# Reading an antibody interface on a Lar family protein

A glutamate on one of the target's loops sits between an arginine and a lysine of the starting antibody, with a hydrophobic patch nearby. The target is a Lar family restriction alleviation protein from Lachnospiraceae, and the binder is an antibody Fv. All structures and binding outcomes here are computational estimates, and none has been measured.

Target sequence: MSEIKLKPCPFCGGKAKLIQIDKGPFAVVICKVCETQSNVFLKAEDAEVAWNRRNVDEQNKEVPLH

Starting design: VH: QVQLVQSGAEVKKPGSSVKVSCKASGGTLSKSVVSWVRQAPGQGLEWMGWIDFYDGKINYAQKFQGRVIITADESSNTAYMELNSLKSEDTAVYYCAKGRDPTPYNTNPGSRQYMLIWGQGTMVTVSS VL: DIVLTQTPLSLPVSLGDQASISCRSSQSLLHRLGFLSIHWYLQKPGQSPKLLIYKLALQASGVPDRFSGSGSGTDFTLKISRVEAEDLGVYFCSQVSENGPITFGAGTKLELK

Folding the sequences together gives this model.
């Protein structure tokens, strides 16, 4: 379960939502206004951390899709 | 807000053709994907195909390949669906629908792959 | 083509009930994140379908929070926490394959007991 509050979308300022399938493994954050989305992660917390990052120096970590 | 207005109901004989129009107001279709979906009386929804106004690409459902022609007229902000060689089984309400348009920040085709705005439907009756 | 099987086909309820509608795909949708291409529509009597839930779990504009979507790779659920009269009608799930056909479930009619 995630404890991280999502920041507004970095491109449009819209509200975002975490989508995770039941019992994993895939999680992604999507803006409800412009539909910009994070990379895909195994854990919800990683998707939320990546979404909130506003500095290109911190690379988002992607997981294999399988 | 975009609205889709379709042409009026039609009664057709078997073997003829029908062409349904779908005109947008309150916005442009120039970047839109428009789908056509039909619903026979008392039945579910059946996708027929879509057209992407931006690049002119078309995707037809296999069932309708060869009988359906989907076109776009960007200058009139209108999509068309023509169904040929009509049979009684083609009696249905025909809907047009569009997806969410892309933004400058998101060009992902996923934004166009669901039907956000629907026309009012056009009843086509095929009878002898 | 991916077949979507909806259950139940008819769901009689009393107002205020919780309702749950199932949509099951003939193939796993984990590949290429196909579960983000699961969408739900509501068709009220005499009306065009309207988008209700898109990309598995996102409420369309104006859709109340009592509607929620969830799922796994093959089993997807639409829940209504407290049914209101305006919620009555036929619910359809759909999926969109990348470059493939769009398919719909057969529909679930939500109706009063």
């Amino acid at each position: 379960m995630s404890e991280i509050k999502l920041k507004p979308c970095p491109f449009c300022g819209g509200k975002a939502k975490l989508i995770q399938i039941d019992k994993g493994p895939f999680a992604v954050v999507i803006c409800k206004v412009c539909e910009t989305q994070s990379n895909v992660f195994l854990k919800a917390e990683d998707a939320e951390v990546a979404w909130n990052r506003r500095n290109v120096d911190e690379q988002n970590k992607e997981v294999p899709l399988h | 807000q975009v609205q889709l207005v379709q042409s009026g109901a039609e009664v057709k004989k078997p073997g003829s053709s029908v062409k349904v129009s779908c005109k947008a107001s309150g916005g442009t279709l120039s970047k839109s994907v428009v789908s056509w979906v039909r619903q026979a009386p008392g039945q579910g929804l059946e996708w027929m195909g879509w057209i992407d106004f931006y690049d002119g690409k078309i995707n037809y459902a296999q069932k309708f390949q060869g009988r359906v022609i989907i076109t776009a007229d960007e200058s009139s902000n209108t999509a068309y669906m023509e169904l040929n060689s009509l049979k009684s089984e083609d009696t249905a309400v025909y809907y047009c629908a569009k997806g969410r348009d892309p933004t400058p920040y998101n060009t992902n085709p996923g934004s166009r792959q669901y039907m956000l705005i629907w026309g009012q439907g056009t009843m086509v009756t095929v009878s002898s | 083509d991916i077949v979507l099987t909806q259950t139940p086909l008819s769901l009689p309820v009393s107002l205020g009930d919780q309702a749950s509608i199932s949509c099951r795909s003939s193939q796993s949708l984990l590949h290429r994140l196909g579960f983000l291409s699961i969408h739900w529509y509501l068709q009220k009597p005499g009306q065009s379908p309207k988008l209700l839930i898109y990309k598995l779990a996102l409420q369309a504009s104006g859709v109340p929070d009592r509607f929620s979507g969830s799922g796994s790779g093959t089993d997807f659920t639409l829940k209504i926490s407290r049914v209101e009269a305006e919620d009555l009608g036929v619910y359809f799930c759909s999926q969109v394959s990348e470059n493939g056909p769009i398919t719909f479930g057969a529909g679930t009619k939500l109706e009063l007991k």

Numbering runs sequentially along each chain. The glutamate is target E35, which the heavy-chain CDR-H3 loop approaches. The light-chain CDR-L1 and CDR-L2 loops cover target I19, I21, F26 and I30 and reach target K17. Each trial modifies the parent sequence, meaning the best design so far.

## Trial 1

Heavy-chain R100 forms a salt bridge with target E35 and hydrogen-bonds to the backbone of target K32 and V33. Heavy-chain Y114 hydrogen-bonds to that same glutamate, and light-chain F35 rests on target I21 and F26. Might heavy-chain R100→N/Y114→R with light-chain F35→E make a weaker binder?

Yes, a weaker one is predicted. R114 supplies a salt bridge, but N100 only grazes target E35 and the new light-chain glutamate finds no steady partner. Relocating the charge apparently cannot make up for the lost contacts.

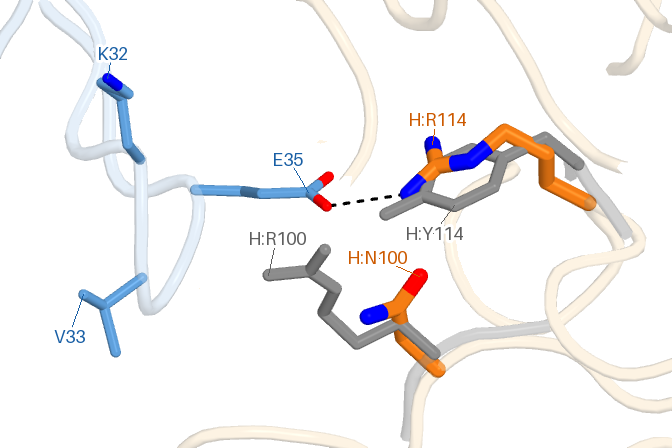
Heavy-chain R100→N/Y114→R near target K32, V33 and E35, with old side chains gray, new ones orange and target residues blue. These views use one predicted model apiece and draw its polar contacts as dashes; the text follows the consensus of the predictions, so the two can differ.

## Trial 2

Heavy-chain R100 pairs with target E35, light-chain L33 touches target F26 and V40, and light-chain L36 touches target I19 and I30. Is heavy-chain R100→I with light-chain L33→E/L36→I harmful or helpful?

Very harmful, apparently: no reliable binding pose is predicted. Removing a salt bridge and putting charge against a greasy surface could both contribute.

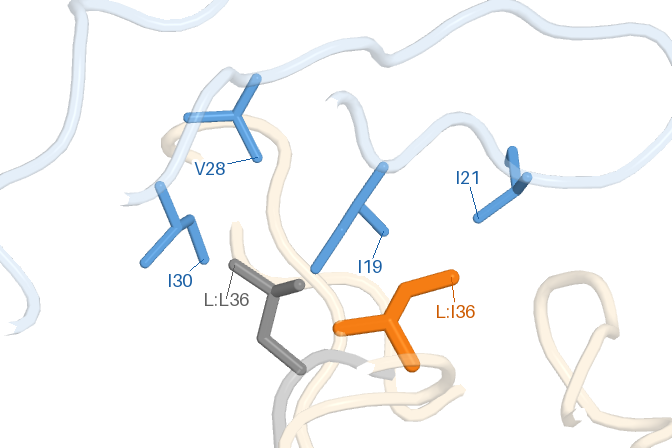
Light-chain L36→I, overlaid on the parent's pose, near target I19, I21, V28 and I30.

## Trial 3

Light-chain L58 lies against target K17, I19 and I30. Could L58→M give the binder a tighter hold?

Yes, a tighter hold is predicted, and this becomes the parent sequence. M58 keeps those partners and also touches target K32, while contacts elsewhere shift. Flexible, unbranched methionine may fit better among the isoleucines and the hydrocarbon stems of the lysines.

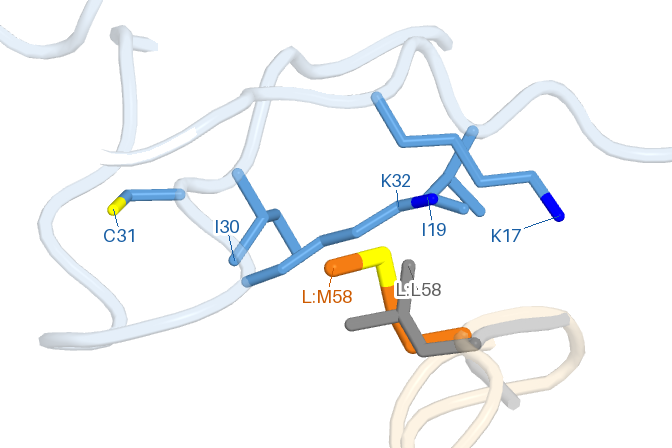
Light-chain L58→M among target K17, I19, I30 and K32.

## Trial 4

The backbone of heavy-chain G110 hydrogen-bonds to target E35. Light-chain R32 now touches target V40, and light-chain L36 touches target V28 and I30. If the binder carried heavy-chain G110→S with light-chain R32→L/L36→N, would binding get stronger?

No, it is expected to weaken sharply, leaving no dependable pose. Polar asparagine may suit the hydrophobic patch poorly, and serine may restrict a loop that glycine lets bend.

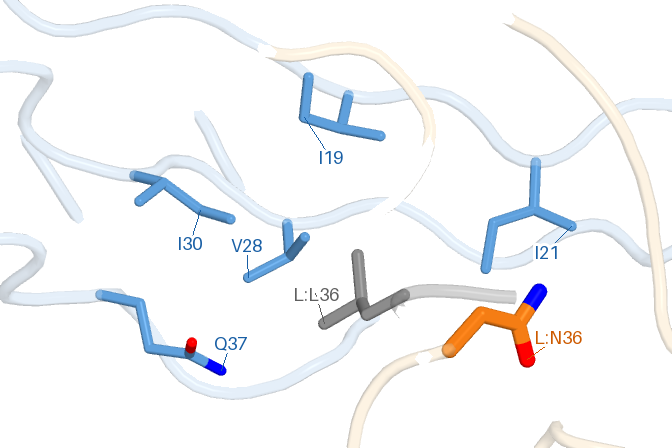
Light-chain L36→N near target I19, I21, V28 and I30.

## Trial 5

Heavy-chain R100 still has its salt bridge with target E35 and a hydrogen bond to the target V33 backbone. Is binding diminished in the R100→T variant?

Yes, predicted binding is diminished. Threonine touches target E35 but makes neither bond, and heavy-chain N106 and G110 lose hydrogen bonds too. Arginine's reach and charge probably help seat the whole loop.

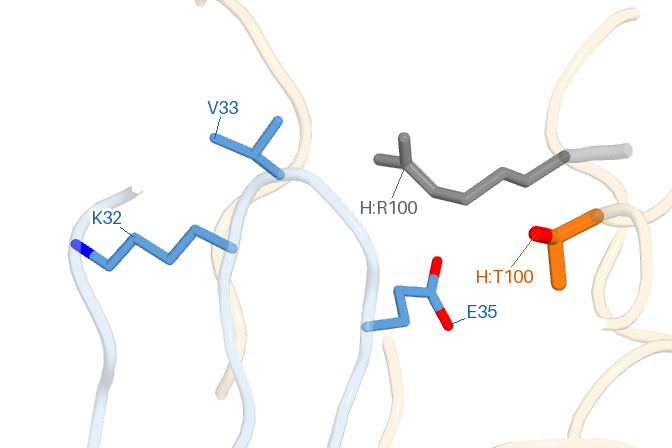
Heavy-chain R100→T beside target K32, V33 and E35.

## Trial 6

Heavy-chain S111 has no steady partner, light-chain R32 touches target V40, and light-chain Q59 hydrogen-bonds to target K17. What does heavy-chain S111→Y with light-chain R32→E/Q59→E do to the interaction?

It tightens the modelled interaction, and all three substitutions enter the parent sequence. E59 forms a salt bridge with target K17, E32 lies against target F26 and V40, and Y111 makes no lasting contact. The new charge pair is a plausible cause, though it is not tested alone.

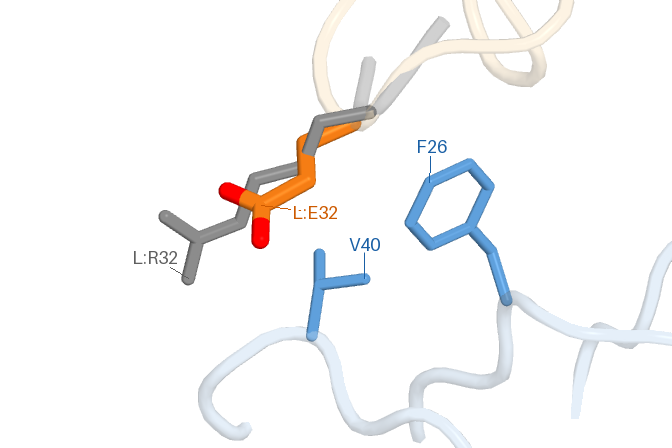
Light-chain R32→E beside target F26 and V40.

## Trial 7

Light-chain L30 touches target F26, light-chain L36 touches target V28 and I30, and the light-chain framework residue Y54 leans on target E35. Might L30→P/L36→Y/Y54→D make a weaker binder?

Yes, a far weaker one is predicted, with no trustworthy pose. Aspartate could repel target E35, proline could distort CDR-L1, and tyrosine could crowd the patch.

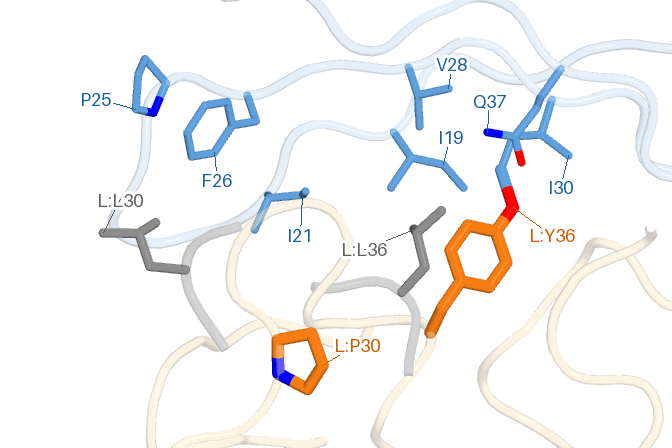
Light-chain L30→P/L36→Y near target I21, F26, V28 and I30.

## Trial 8

Heavy-chain T103 only brushes target C34. Heavy-chain N106 hydrogen-bonds to the target E35 backbone and touches target T36, while light-chain P101 has no steady partner. Is heavy-chain T103→N/N106→G with light-chain P101→Q harmful or helpful?

Helpful, according to the prediction, and the parent sequence takes all three. N103 hydrogen-bonds to target T36 and the target C34 backbone, and light-chain K55 gains a hydrogen bond to target Q37. G106 and Q101 make no stable contact. An amide may be better placed at 103 than at 106, although the credit cannot be divided.

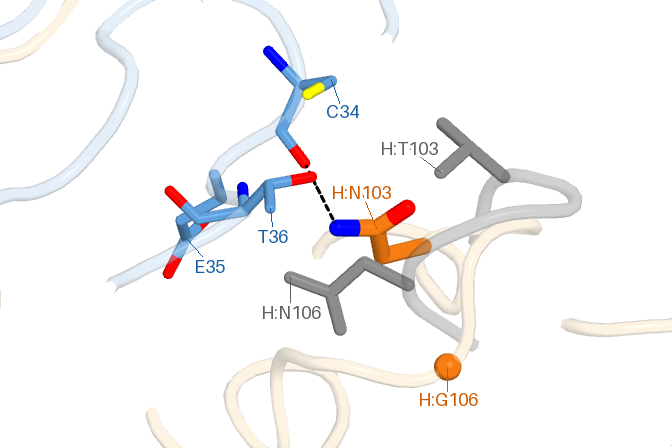
Heavy-chain T103→N/N106→G along target C34, E35 and T36.

## Trial 9

Heavy-chain T107 touches target T36, and light-chain L30 touches target F26. Light-chain A57 rests on target I19, and its backbone hydrogen-bonds to target K17. Could heavy-chain T107→N with light-chain L30→M/A57→D give a tighter hold?

No, a much looser hold is expected, and the pose is uncertain. Pressing a charged aspartate against target I19 is one possible cost.

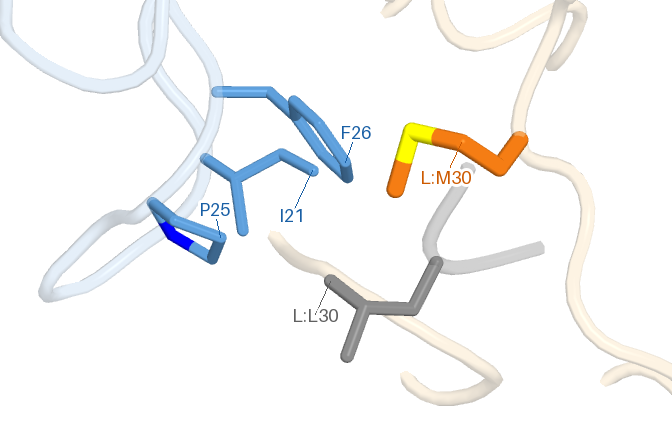
Light-chain L30→M, overlaid on the parent's pose, near target I21, P25 and F26.

## Trial 10

Heavy-chain Y105 covers target F11 and C34, and heavy-chain Y114 both touches and hydrogen-bonds to target E35. Light-chain M58 meets target K17, I19, I30 and K32. If the binder carried heavy-chain Y105→E/Y114→H with light-chain M58→L, would binding get stronger?

No, predicted binding weakens greatly. E105 keeps only target F11, H114 keeps the hydrogen bond without the packing, and heavy-chain N103 loses its hydrogen bonds. Losing the tyrosine rings may matter. L58 retains all of methionine's partners, so the target K32 contact alone does not explain methionine's earlier advantage.

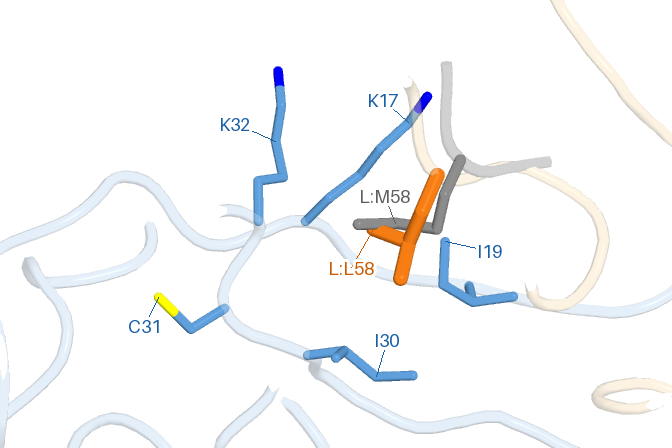
Light-chain M58→L among target K17, I19, I30 and K32.

## Trial 11

Light-chain A57 sits against target I19, its backbone bonded to target K17. Is binding diminished in the A57→M variant?

Yes, it is diminished in the model. Methionine keeps both contacts and adds packing against target K17, but light-chain K55 loses target I30 and Q37. The extra bulk may nudge CDR-L2 out of place.

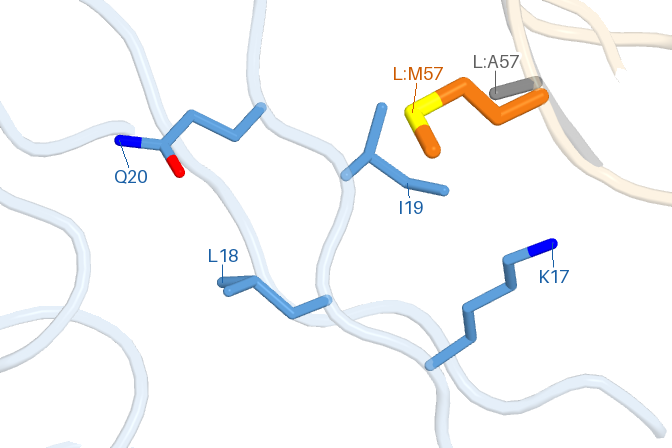
Light-chain A57→M beside target K17, L18, I19 and Q20.

## Trial 12

Heavy-chain R100 pairs with target E35, heavy-chain Y105 covers target F11 and C34, and light-chain A57 meets target K17 and I19. What does heavy-chain R100→E/Y105→M with light-chain A57→S do to the interaction?

It loosens the predicted interaction severely, and no credible pose emerges. Reversing the charge that faces target E35 probably turns attraction into repulsion, though the other substitutions may contribute.

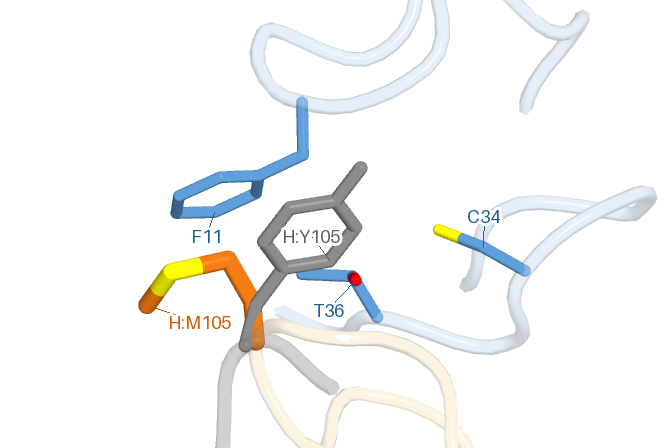
Heavy-chain Y105→M, overlaid on the parent's pose, near target F11, C34 and T36.

## Trial 13

The ring of heavy-chain Y105 spans target F11 and C34. Might Y105→A make a weaker binder?

Yes, a weaker binder is expected. Alanine still touches target F11 but no longer reaches C34, and no other contact changes. The broad ring probably buries surface that a methyl group cannot.

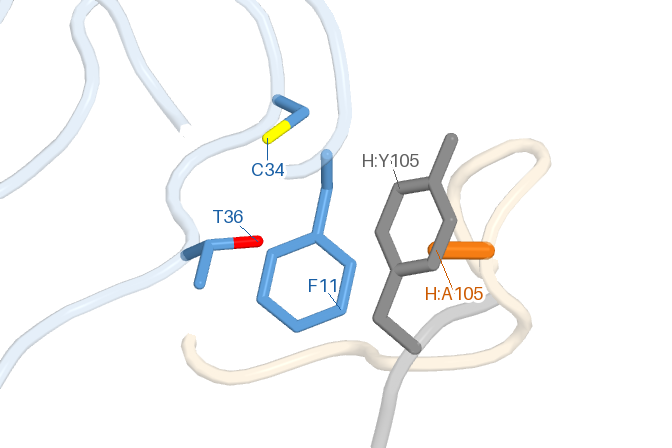
Heavy-chain Y105→A near target F11, C34 and T36.

## Trial 14

Heavy-chain N108 touches target E35. Light-chain F35 nestles among target I21, F26, V28 and V40, and light-chain A57 meets target K17 and I19. Is heavy-chain N108→D with light-chain F35→H/A57→L harmful or helpful?

Very harmful, the prediction suggests, with no convincing pose. Aspartate may repel the target glutamate, histidine brings polarity to a greasy hollow, and leucine may crowd position 57.

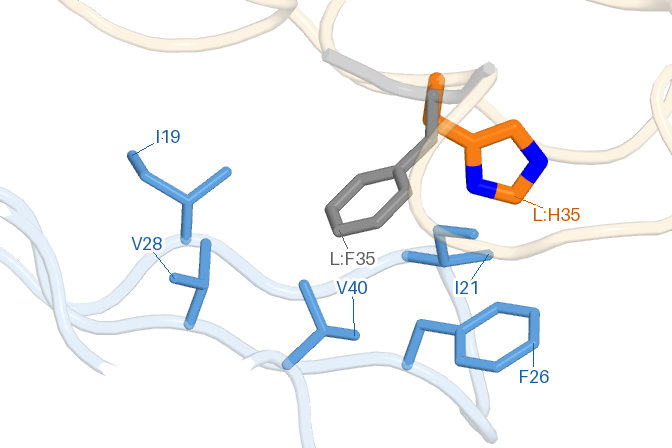
Light-chain F35→H, overlaid on the parent's pose, near target I21, F26, V28 and V40.

## Trial 15

Light-chain F35 occupies that hydrophobic hollow, light-chain L36 touches target V28, and light-chain E59 pairs with target K17. Could F35→Y/L36→V/E59→K give a tighter hold?

No, the computed hold is far looser, and the binder cannot be placed reliably. Lysine facing lysine likely repels, and tyrosine's hydroxyl may be costly to bury.

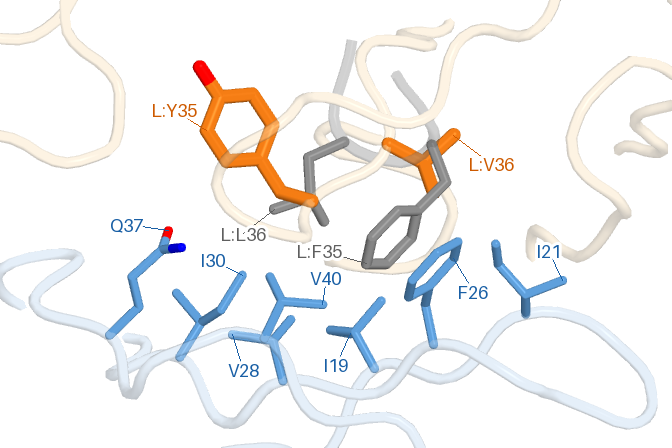
Light-chain F35→Y/L36→V, overlaid on the parent's pose, near target I21, F26, V28 and V40.

## Trial 16

Heavy-chain Y114 lies against target E35 and hydrogen-bonds to it. If the binder carried Y114→V, would binding get stronger?

No, it is predicted to weaken greatly. Valine makes no steady contact. Light-chain Y54 picks up a hydrogen bond to target E35, but light-chain K55 loses its salt bridge there, and heavy-chain N103 lets go of target T36. Y114 may position the glutamate for its other partners.

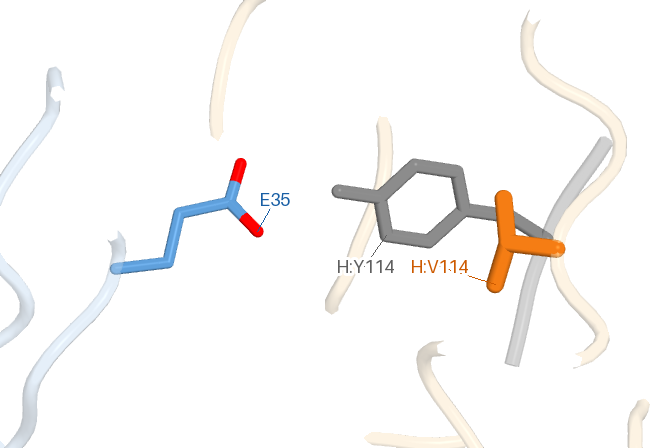
Heavy-chain Y114→V near target E35.

## Trial 17

Heavy-chain Y114 and light-chain Y54 both flank target E35, while light-chain L36 touches target V28. Is binding diminished by heavy-chain Y114→V with light-chain L36→F/Y54→V?

Yes, predicted binding is greatly diminished, with no reliable pose. Y114→V is already costly alone, and Y54→V removes the tyrosine that stepped in for it. The effect of L36→F cannot be separated.

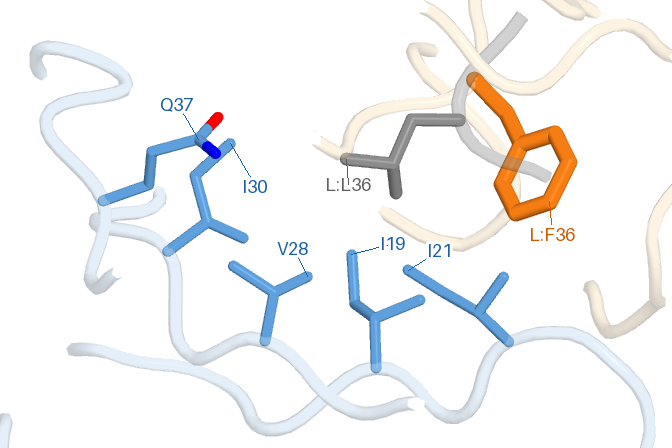
Light-chain L36→F near target I19, I21, V28 and I30.

## What this target wants

The best design comes from trial 8 and carries heavy-chain T103→N/N106→G/S111→Y and light-chain R32→E/L58→M/Q59→E/P101→Q. It is predicted to bind far better than the start, though confidence in its interface is only moderate.

Final design: VH: QVQLVQSGAEVKKPGSSVKVSCKASGGTLSKSVVSWVRQAPGQGLEWMGWIDFYDGKINYAQKFQGRVIITADESSNTAYMELNSLKSEDTAVYYCAKGRDPNPYGTNPGYRQYMLIWGQGTMVTVSS VL: DIVLTQTPLSLPVSLGDQASISCRSSQSLLHELGFLSIHWYLQKPGQSPKLLIYKLAMEASGVPDRFSGSGSGTDFTLKISRVEAEDLGVYFCSQVSENGQITFGAGTKLELK

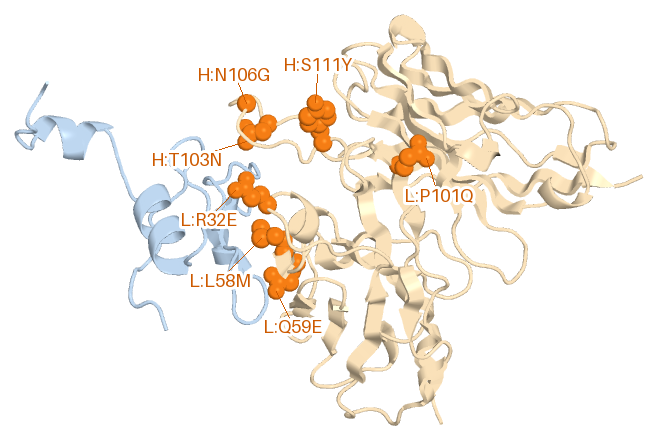
The whole final complex, with the target pale blue, the binder pale orange and side chains that differ from the start as orange spheres.

The predictions favor surrounding target E35 with positive charge and a hydrogen-bonding ring: heavy-chain R100 and Y114, supported by light-chain K55. They also favor a broad aromatic at heavy-chain 105 over target F11 and C34, a small residue at light-chain 57 and methionine at light-chain 58.

On evidence from combined substitutions only, they favor an amide at heavy-chain 103 near target T36, an acid at light-chain 59 facing target K17, and light-chain F35 and L36 on the hydrophobic patch.

The changes they disfavor are shortening heavy-chain R100, Y105 or Y114 and enlarging light-chain A57. Less certainly, they argue against placing acids beside target E35, positive charge opposite target K17, or polar groups at light-chain 35 and 36.